Target, transforming growth factor-beta-induced protein ig-h3 from Arachnida: MHVNSLSYVLVTLPLFFLDGPFTVFLPSNEALTKIPSEELAILKENVTLLREFLEYHIVQGAYFSGDLKDGQYLTTIHQKTPIRVGVRVDGCYRRLVEANNSPLFKADIPTKNGVIHVIDWILRPSDLSWCEGVILP

Starting design, a 76-residue minibinder: SWRELGIVMRITAVIIAIAGQPGGESLAETYFPLLEDFVKEEDKERVKELIRRLENAKSEEEAEEAIMQIFETLLN

Backbone model:
């Protein structure tokens, strides 16, 4: 446990200069439990990768789930690989929304500065260096 | 552990939620549920006060202190 590395990322985010609104994709606790321990160790020990990971979960603009369209791309504050939105209807005629194939578990949590969506998996941009050991489809 | 990353991401969400929004009514009670899964019962009111301190921070240093205290409280 390294309070310095994790806390350093929190206090170095340029949050006082961000006007918003923002959409935050927030992994559920269950989603976090699915992260391989090797990947967790890398994120906890590498401040640069952790910051990039966090920034990939923050999108410029307020996007409520009803506003999202299938195939839409969302720009993160990381500003590299966008998030791809998926929208489909399941066998019970429920509208399902996904970010990078991660379903929204609890959507449309309003904040003063935007909206939060809880997701069932973490978001992984293909361009981040900590993904080099992972073969993506 | 995943718990530490979870704490970092939830605190980040709270920071984003209040960013660029000066003054007005406190929303600490509204944002506390984002952290609730990681907060011991005995620390609930302390964490709510720390969120209020973060909302009302007048300097980067005050904000950093509040963030660090939230983080330390949740780690315990």
């Amino acid at each position: 446990m390294h309070v310095n590395s994790l806390s350093y990322v929190l206090v170095t985010l340029p949050l006082f200069f961000l006007d918003g609104p923002f959409t935050v994709f927030l992994p559920s606790n269950e989603a976090l439990t699915k992260i391989p321990s090797e990947e967790l160790a890398i994120l906890k020990e590498n401040v640069t990768l952790l910051r990039e990971f966090l920034e990939y979960h923050i999108v410029q603009g307020a996007y409520f789930s009803g506003d999202l369209k299938d195939g839409q791309y969302l720009t993160t504050i990381h500003q590299k690989t966008p998030i791809r939105v998926g929208v489909r209807v399941d066998g019970c005629y429920r509208r399902l929304v996904e970010a990078n194939n991660s379903p929204l578990f609890k959507a449309d949590i309003p904040t003063k500065n935007g909206v939060i969506h809880v997701i069932d998996w973490i978001l992984r941009p293909s361009d981040l260096s900590w993904c080099e050991g992972v073969i993506l489809p | 552990s995943w718990r530490e990353l979870g704490i970092v991401m939830r605190i980040t969400a709270v920071i984003i939620a209040i960013a660029g929004q000066p003054g007005g009514e406190s929303l600490a009670e509204t944002y506390f549920p984002l952290l609730e899964d990681f907060v011991k019962e005995e620390d609930k009111e302390r964490v709510k006060e720390l969120i209020r301190r973060l909302e009302n921070a007048k300097s980067e240093e005050e904000a950093e202190e509040a963030i660090m205290q939230i983080f330390e409280t949740l780690l315990n």

The site was largely hydrophobic. The binder's first helix lay across target V24, L26, L32, F53 and L54, its fourth met the target's N-terminal region, and the loop after its first helix lay beside target K112 and N113. All structures were modelled and all binding outcomes computed from them, not measured. Each design was made from the best so far, called the baseline.

Design 1 changed binder A13, which touched target L26, and binder I16, which lay against target F22, V24 and I58. With A13W and I16S, it was predicted to be a far poorer binder than the baseline. W13 spread across target V24 to P27, while S16 kept only a backbone hydrogen bond to target N113. Binder G23 and Y31 lost their hydrogen bonds to target K112, so the bulky indole may have displaced the helix.

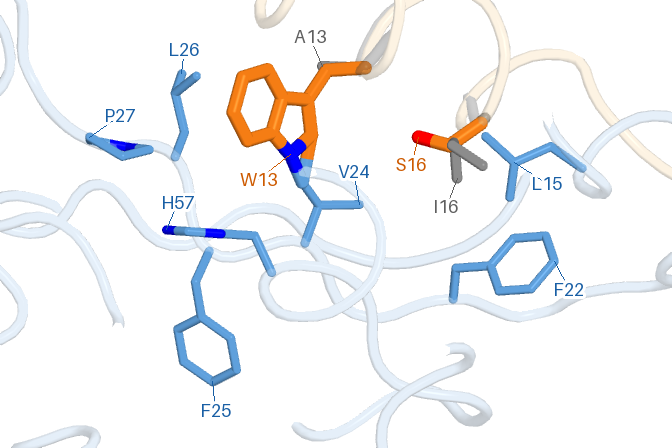
I16S and A13W near target F22, V24, L26 and P27, with old side chains gray, new ones orange and target residues blue. Each close-up shows one of several predicted models, with close polar atoms joined by dashes; the discussion ignores those that don't recur across predictions.

Design 2 carried F38W and L75V. Binder F38 had grazed target N29, and L75 had rested on target V3. Against the baseline, the variant was at a disadvantage in predicted binding. W38 met target N29 and L32, V75 had no lasting contact, and binder A17 lost its backbone bond to target N113. The larger ring may have shifted the binder's seating.

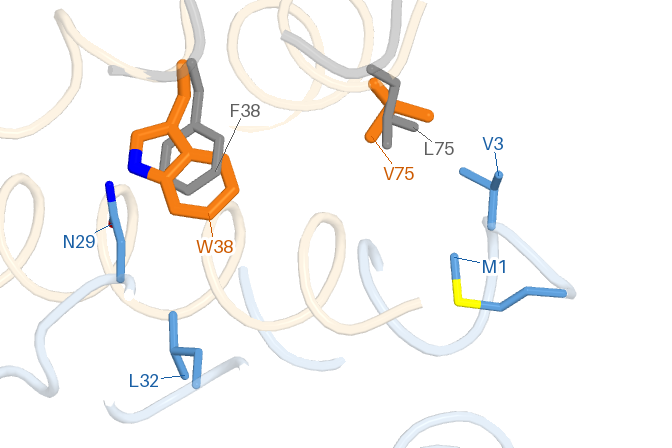
F38W and L75V with target M1, V3, N29 and L32.

Design 3 combined A17V and F71Y. Binder A17 had touched target T111 and bonded to the N113 backbone, while binder F71 had covered target V3, L6, S7 and L10. Predicted binding was impaired. V17 lost the backbone bond and Y71 lost target V3. A branched side chain may have crowded the helix end, or the added hydroxyl may have suited a greasy patch poorly.

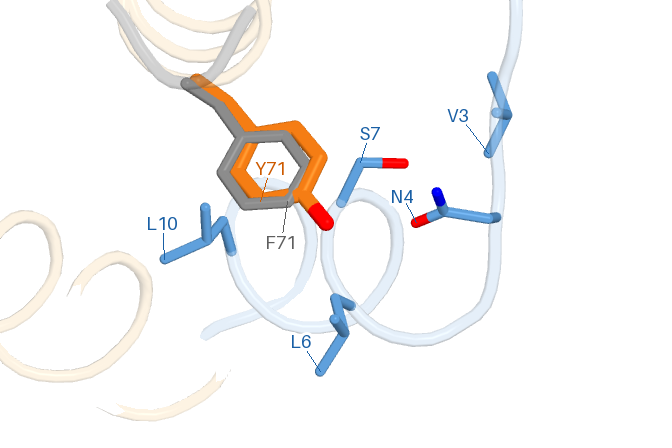
F71Y with target V3, L6, S7 and L10.

Design 4 introduced I15R and L75S, where the binder had touched target L15 and V3, respectively. On assessment, it was expected to perform like the baseline, which stayed in place. R15 hydrogen-bonded to the backbone of target L10, perhaps offsetting lost hydrophobic contact. S75 found no steady partner, suggesting that this leucine was dispensable and that F38W had been the costlier change in design 2.

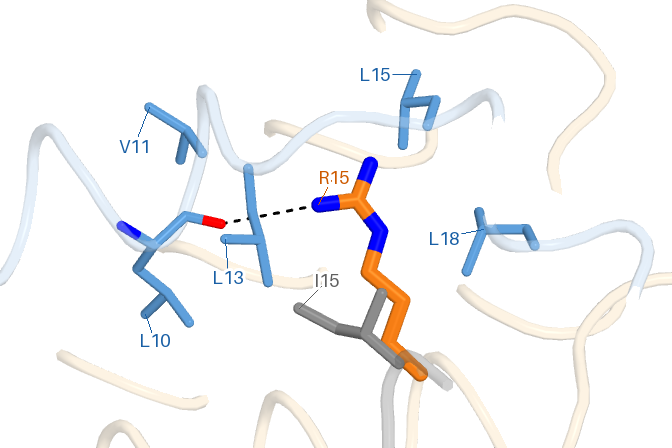
I15R with target L10, L13 and L15.

Design 5 changed binder A13, next to target L26, and binder F71, on target V3, L6, S7 and L10. A13I and F71V gave a poorer predicted binder than the baseline. I13 added target V24 and I116, but V71 reached only target V3, and hydrogen bonds to target K112 and N113 disappeared. Either crowding at 13 or the loss of the broad ring at 71 could have been responsible.

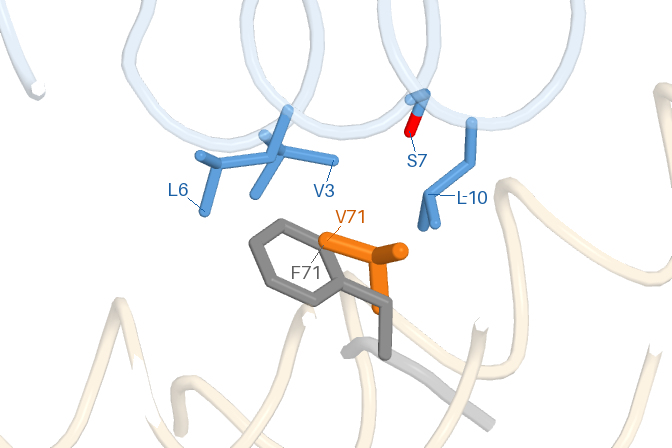
F71V with target V3, L6, S7 and L10.

Design 6 carried M9F and L75A. Binder M9 had sat among target P27, F53, L54 and H57, and binder L75 on target V3. The computed comparison with the baseline was a tie, and neither change was kept. F9 held the methionine's partners and added target L26 and L32, while A75 lost steady contact. The pocket seemed to accept a ring, though binder A13 lost target L26 and binder A17 its bond to target N113.

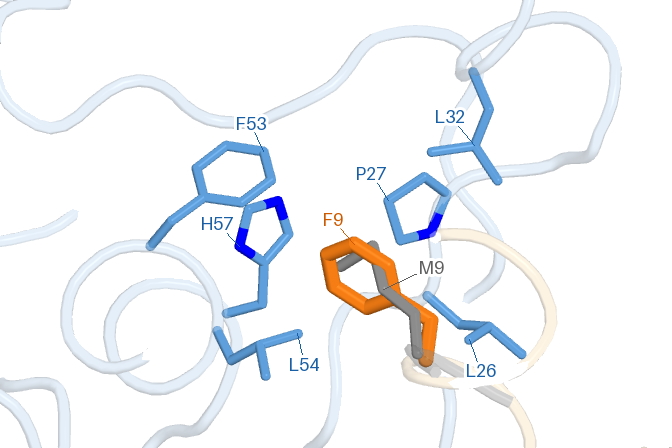
M9F with target P27, F53, L54 and H57.

Design 7 paired W2L with I15R. Binder W2 had lain over target N29, L32 and T33, and I15 against target L15. In modelled binding, the variant was impaired. L2 traded target N29 for L40, and R15 touched target P14. Since I15R had been tolerated in design 4, losing the wide indole surface was the likelier cause.

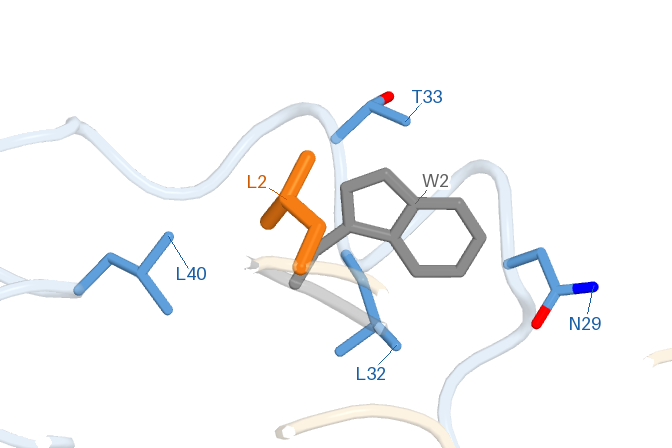
W2L with target N29, L32, T33 and L40.

Design 8 made L5F and T12L in the first helix. Binder L5 had contacted target L32, L40 and F53, and binder T12 had met target L13. The variant was predicted to underperform the baseline. F5 added target L6, I35, L43 and L50, and L12 added target L54 and I58. However, binder A17 lost its backbone bond and F71 lost target V3 and L6, suggesting that local bulk disturbed the fit elsewhere.

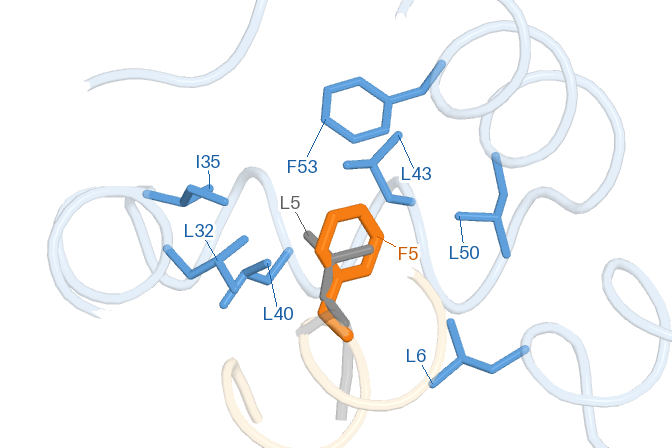
L5F with target L32, L40, L43 and F53.

Design 9 changed binder A17, beside target T111 and N113, and binder L27, a loop residue against target K112. With A17G and L27F, it was predicted to be a better binder, and it became the baseline. G17 gave up target T111 but kept the backbone bond to N113, while F27 covered both target T111 and K112. Glycine may have eased the approach of the backbones as the ring took over the packing, though neither change was tested alone.

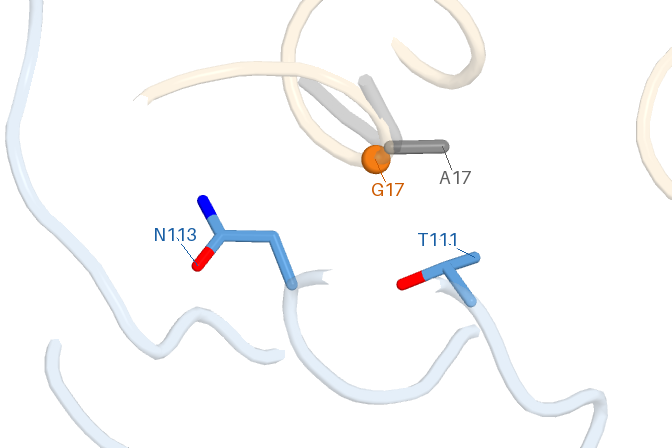
A17G with target T111 and N113.

Design 10 carried I15T and M68E. In the new baseline, binder I15 touched target T12, L15 and F16, and binder M68 touched target L6 and V9. Predicted binding came out even, so the baseline stood. T15 kept the same partners, whereas E68 held only target V9. Neither position appeared to depend strictly on a hydrophobic side chain.

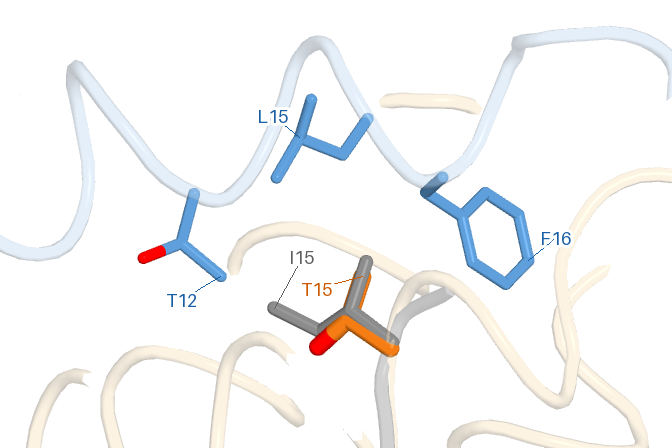
I15T with target T12, L15 and F16.

Design 11 combined L34F in the second helix with E60M in the fourth, where the binder had touched target I116 and F17, respectively. Expected binding was essentially unchanged, and the pair was dropped. F34 added target L26 and I109, and M60 stayed on target F17. The contacts did not explain why the extra packing brought no gain.

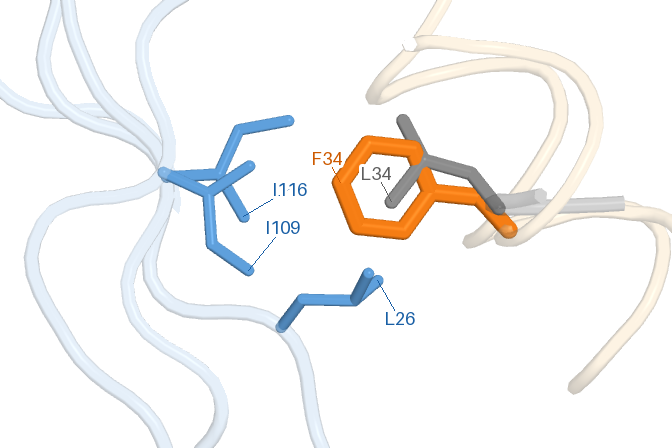
L34F with target L26, I109 and I116.

Design 12 introduced I16W and G17S. Binder I16 had nestled against target L15, F22, V24 and I58, and G17 had bonded to the target N113 backbone. In the computed assessment, the variant underperformed the baseline. W16 left target L15 and I58 and extended along target T111 and N113 to V115. S17 touched target T111 but lost the backbone bond. Both residues had grown, plausibly overfilling a tight spot.

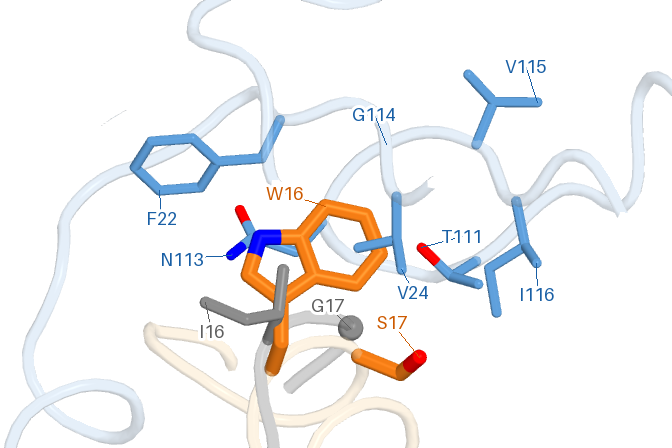
I16W and G17S with target F22, V24, T111 and N113.

Design 13 changed binder I18, which rested on target F16, and binder E72, which brushed target S5. I18A and E72D left predicted binding on par with the baseline and were not retained. A18 only skimmed target F16 and K112, while D72 hydrogen-bonded to target S5. That polar gain may have balanced the lost packing.

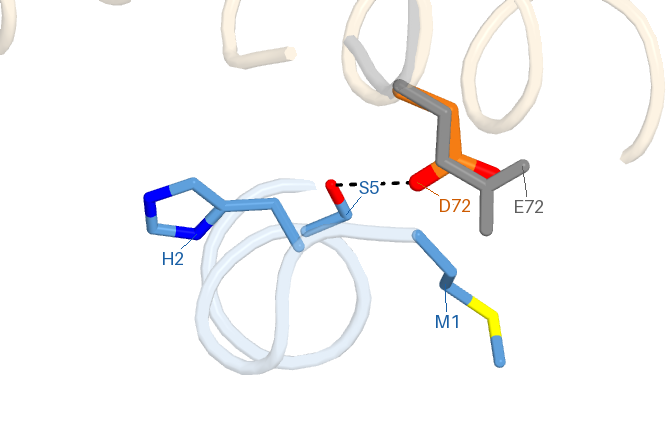
E72D with target M1, H2 and S5.

Design 14 carried L5V and I16A. Binder L5 had touched target L32, L40 and F53, and binder I16 had met target L15, F22, V24 and I58. The advantage in predicted binding went to the variant, which became the baseline. V5 lay against target L40 and L43, and A16 made only glancing contacts. Elsewhere, binder W2 gained target L40, V8 gained target L50, and G20 formed a backbone bond with target F16, although the salt bridge from binder E4 to target K44 was lost. Together, the smaller side chains may have let the helix settle more snugly.

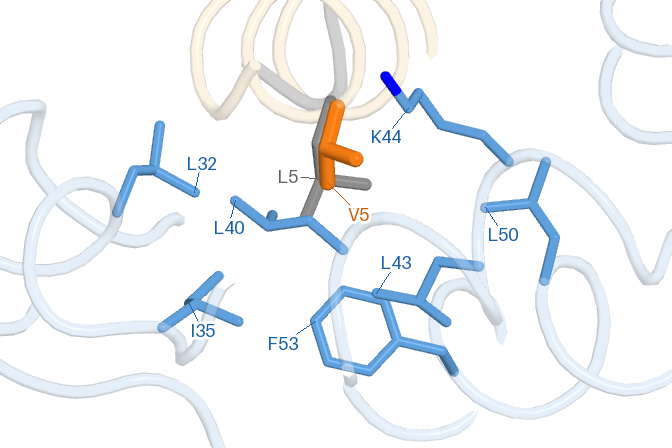
L5V with target L32, L40, L43 and F53.

Design 15 combined S1L and G20A. Binder S1 had lightly touched target L40 and K44, and G20 had bonded to the target F16 backbone. Predicted binding was severely impaired. L1 contacted target S37, L40 and K44, A20 kept the backbone bond, and the binder's E4 salt bridge returned, so the contacts did not explain the drop. Possibly the loop needed a backbone shape that glycine adopts more easily.

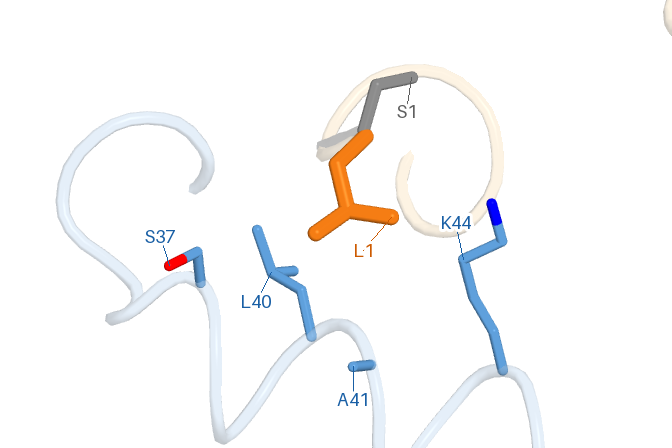
S1L with target S37, L40 and K44.

Design 16 paired I15T with F27K. Binder I15 had touched target T12, L15 and F16, and binder F27 had covered target P110, T111 and K112. The variant was expected to underperform the baseline. T15 kept its partners, but K27 lost target P110, and binder Q21 came away from target K112 and N113. As I15T had been tolerated earlier, F27K was the likelier cause, replacing a ring with a positive charge beside a target lysine.

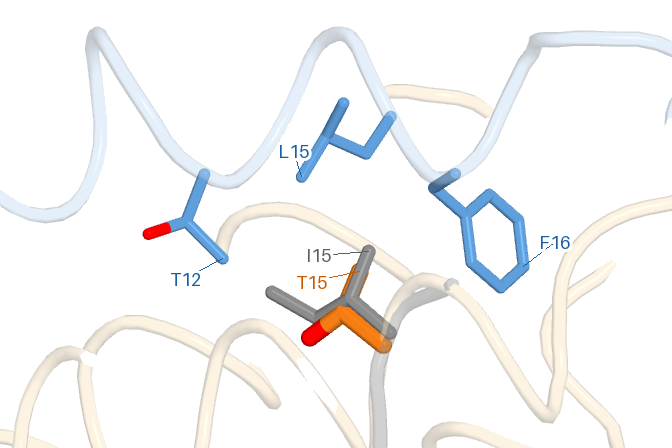
I15T with target T12, L15 and F16.

Design 14 was the best overall, carrying L5V, I16A, A17G and F27 from L27F. It was predicted to bind far better than the starting design, with a confidently modelled interface.

Final sequence: SWREVGIVMRITAVIAGIAGQPGGESFAETYFPLLEDFVKEEDKERVKELIRRLENAKSEEEAEEAIMQIFETLLN

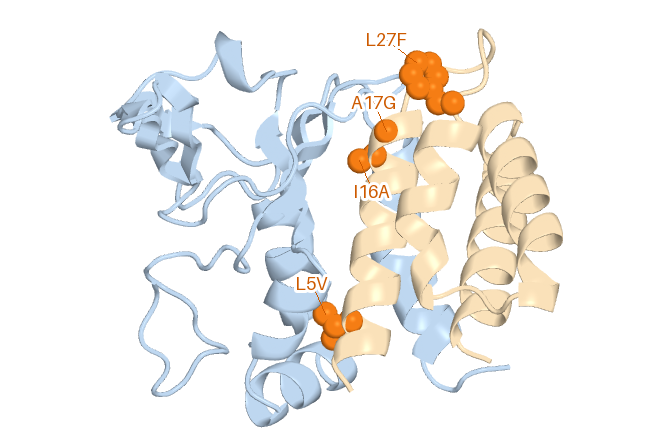
The whole final complex, with the target pale blue, the binder pale orange and side chains that differ from the start as orange spheres.

The predictions favored a first helix with compact side chains at its closest approaches: valine at binder position 5, alanine at 13 and 16, and glycine at 17, whose backbone bonded to target N113. In the following loop, binder G20 bonded to the backbone of target F16. Larger hydrophobic groups carried the surrounding interface: binder W2 over target L32 and T33, M9 (or phenylalanine) by target F53 and H57, F27 along target P110 to K112, and F71 on the target's N-terminal helix, finally at Y8 and V9. Binder positions 15, 68 and 75 tolerated polar residues.

The predictions disfavored designs that added bulk at binder positions 5, 13, 16, 17 or 38, replaced the rings at 2, 27 or 71, or combined S1L with G20A. Because changes came in pairs, these individual preferences remained inferences. Extra contacts from a larger side chain often came with losses elsewhere, and the favored pattern was small residues where the backbones met, with aromatic rings around them.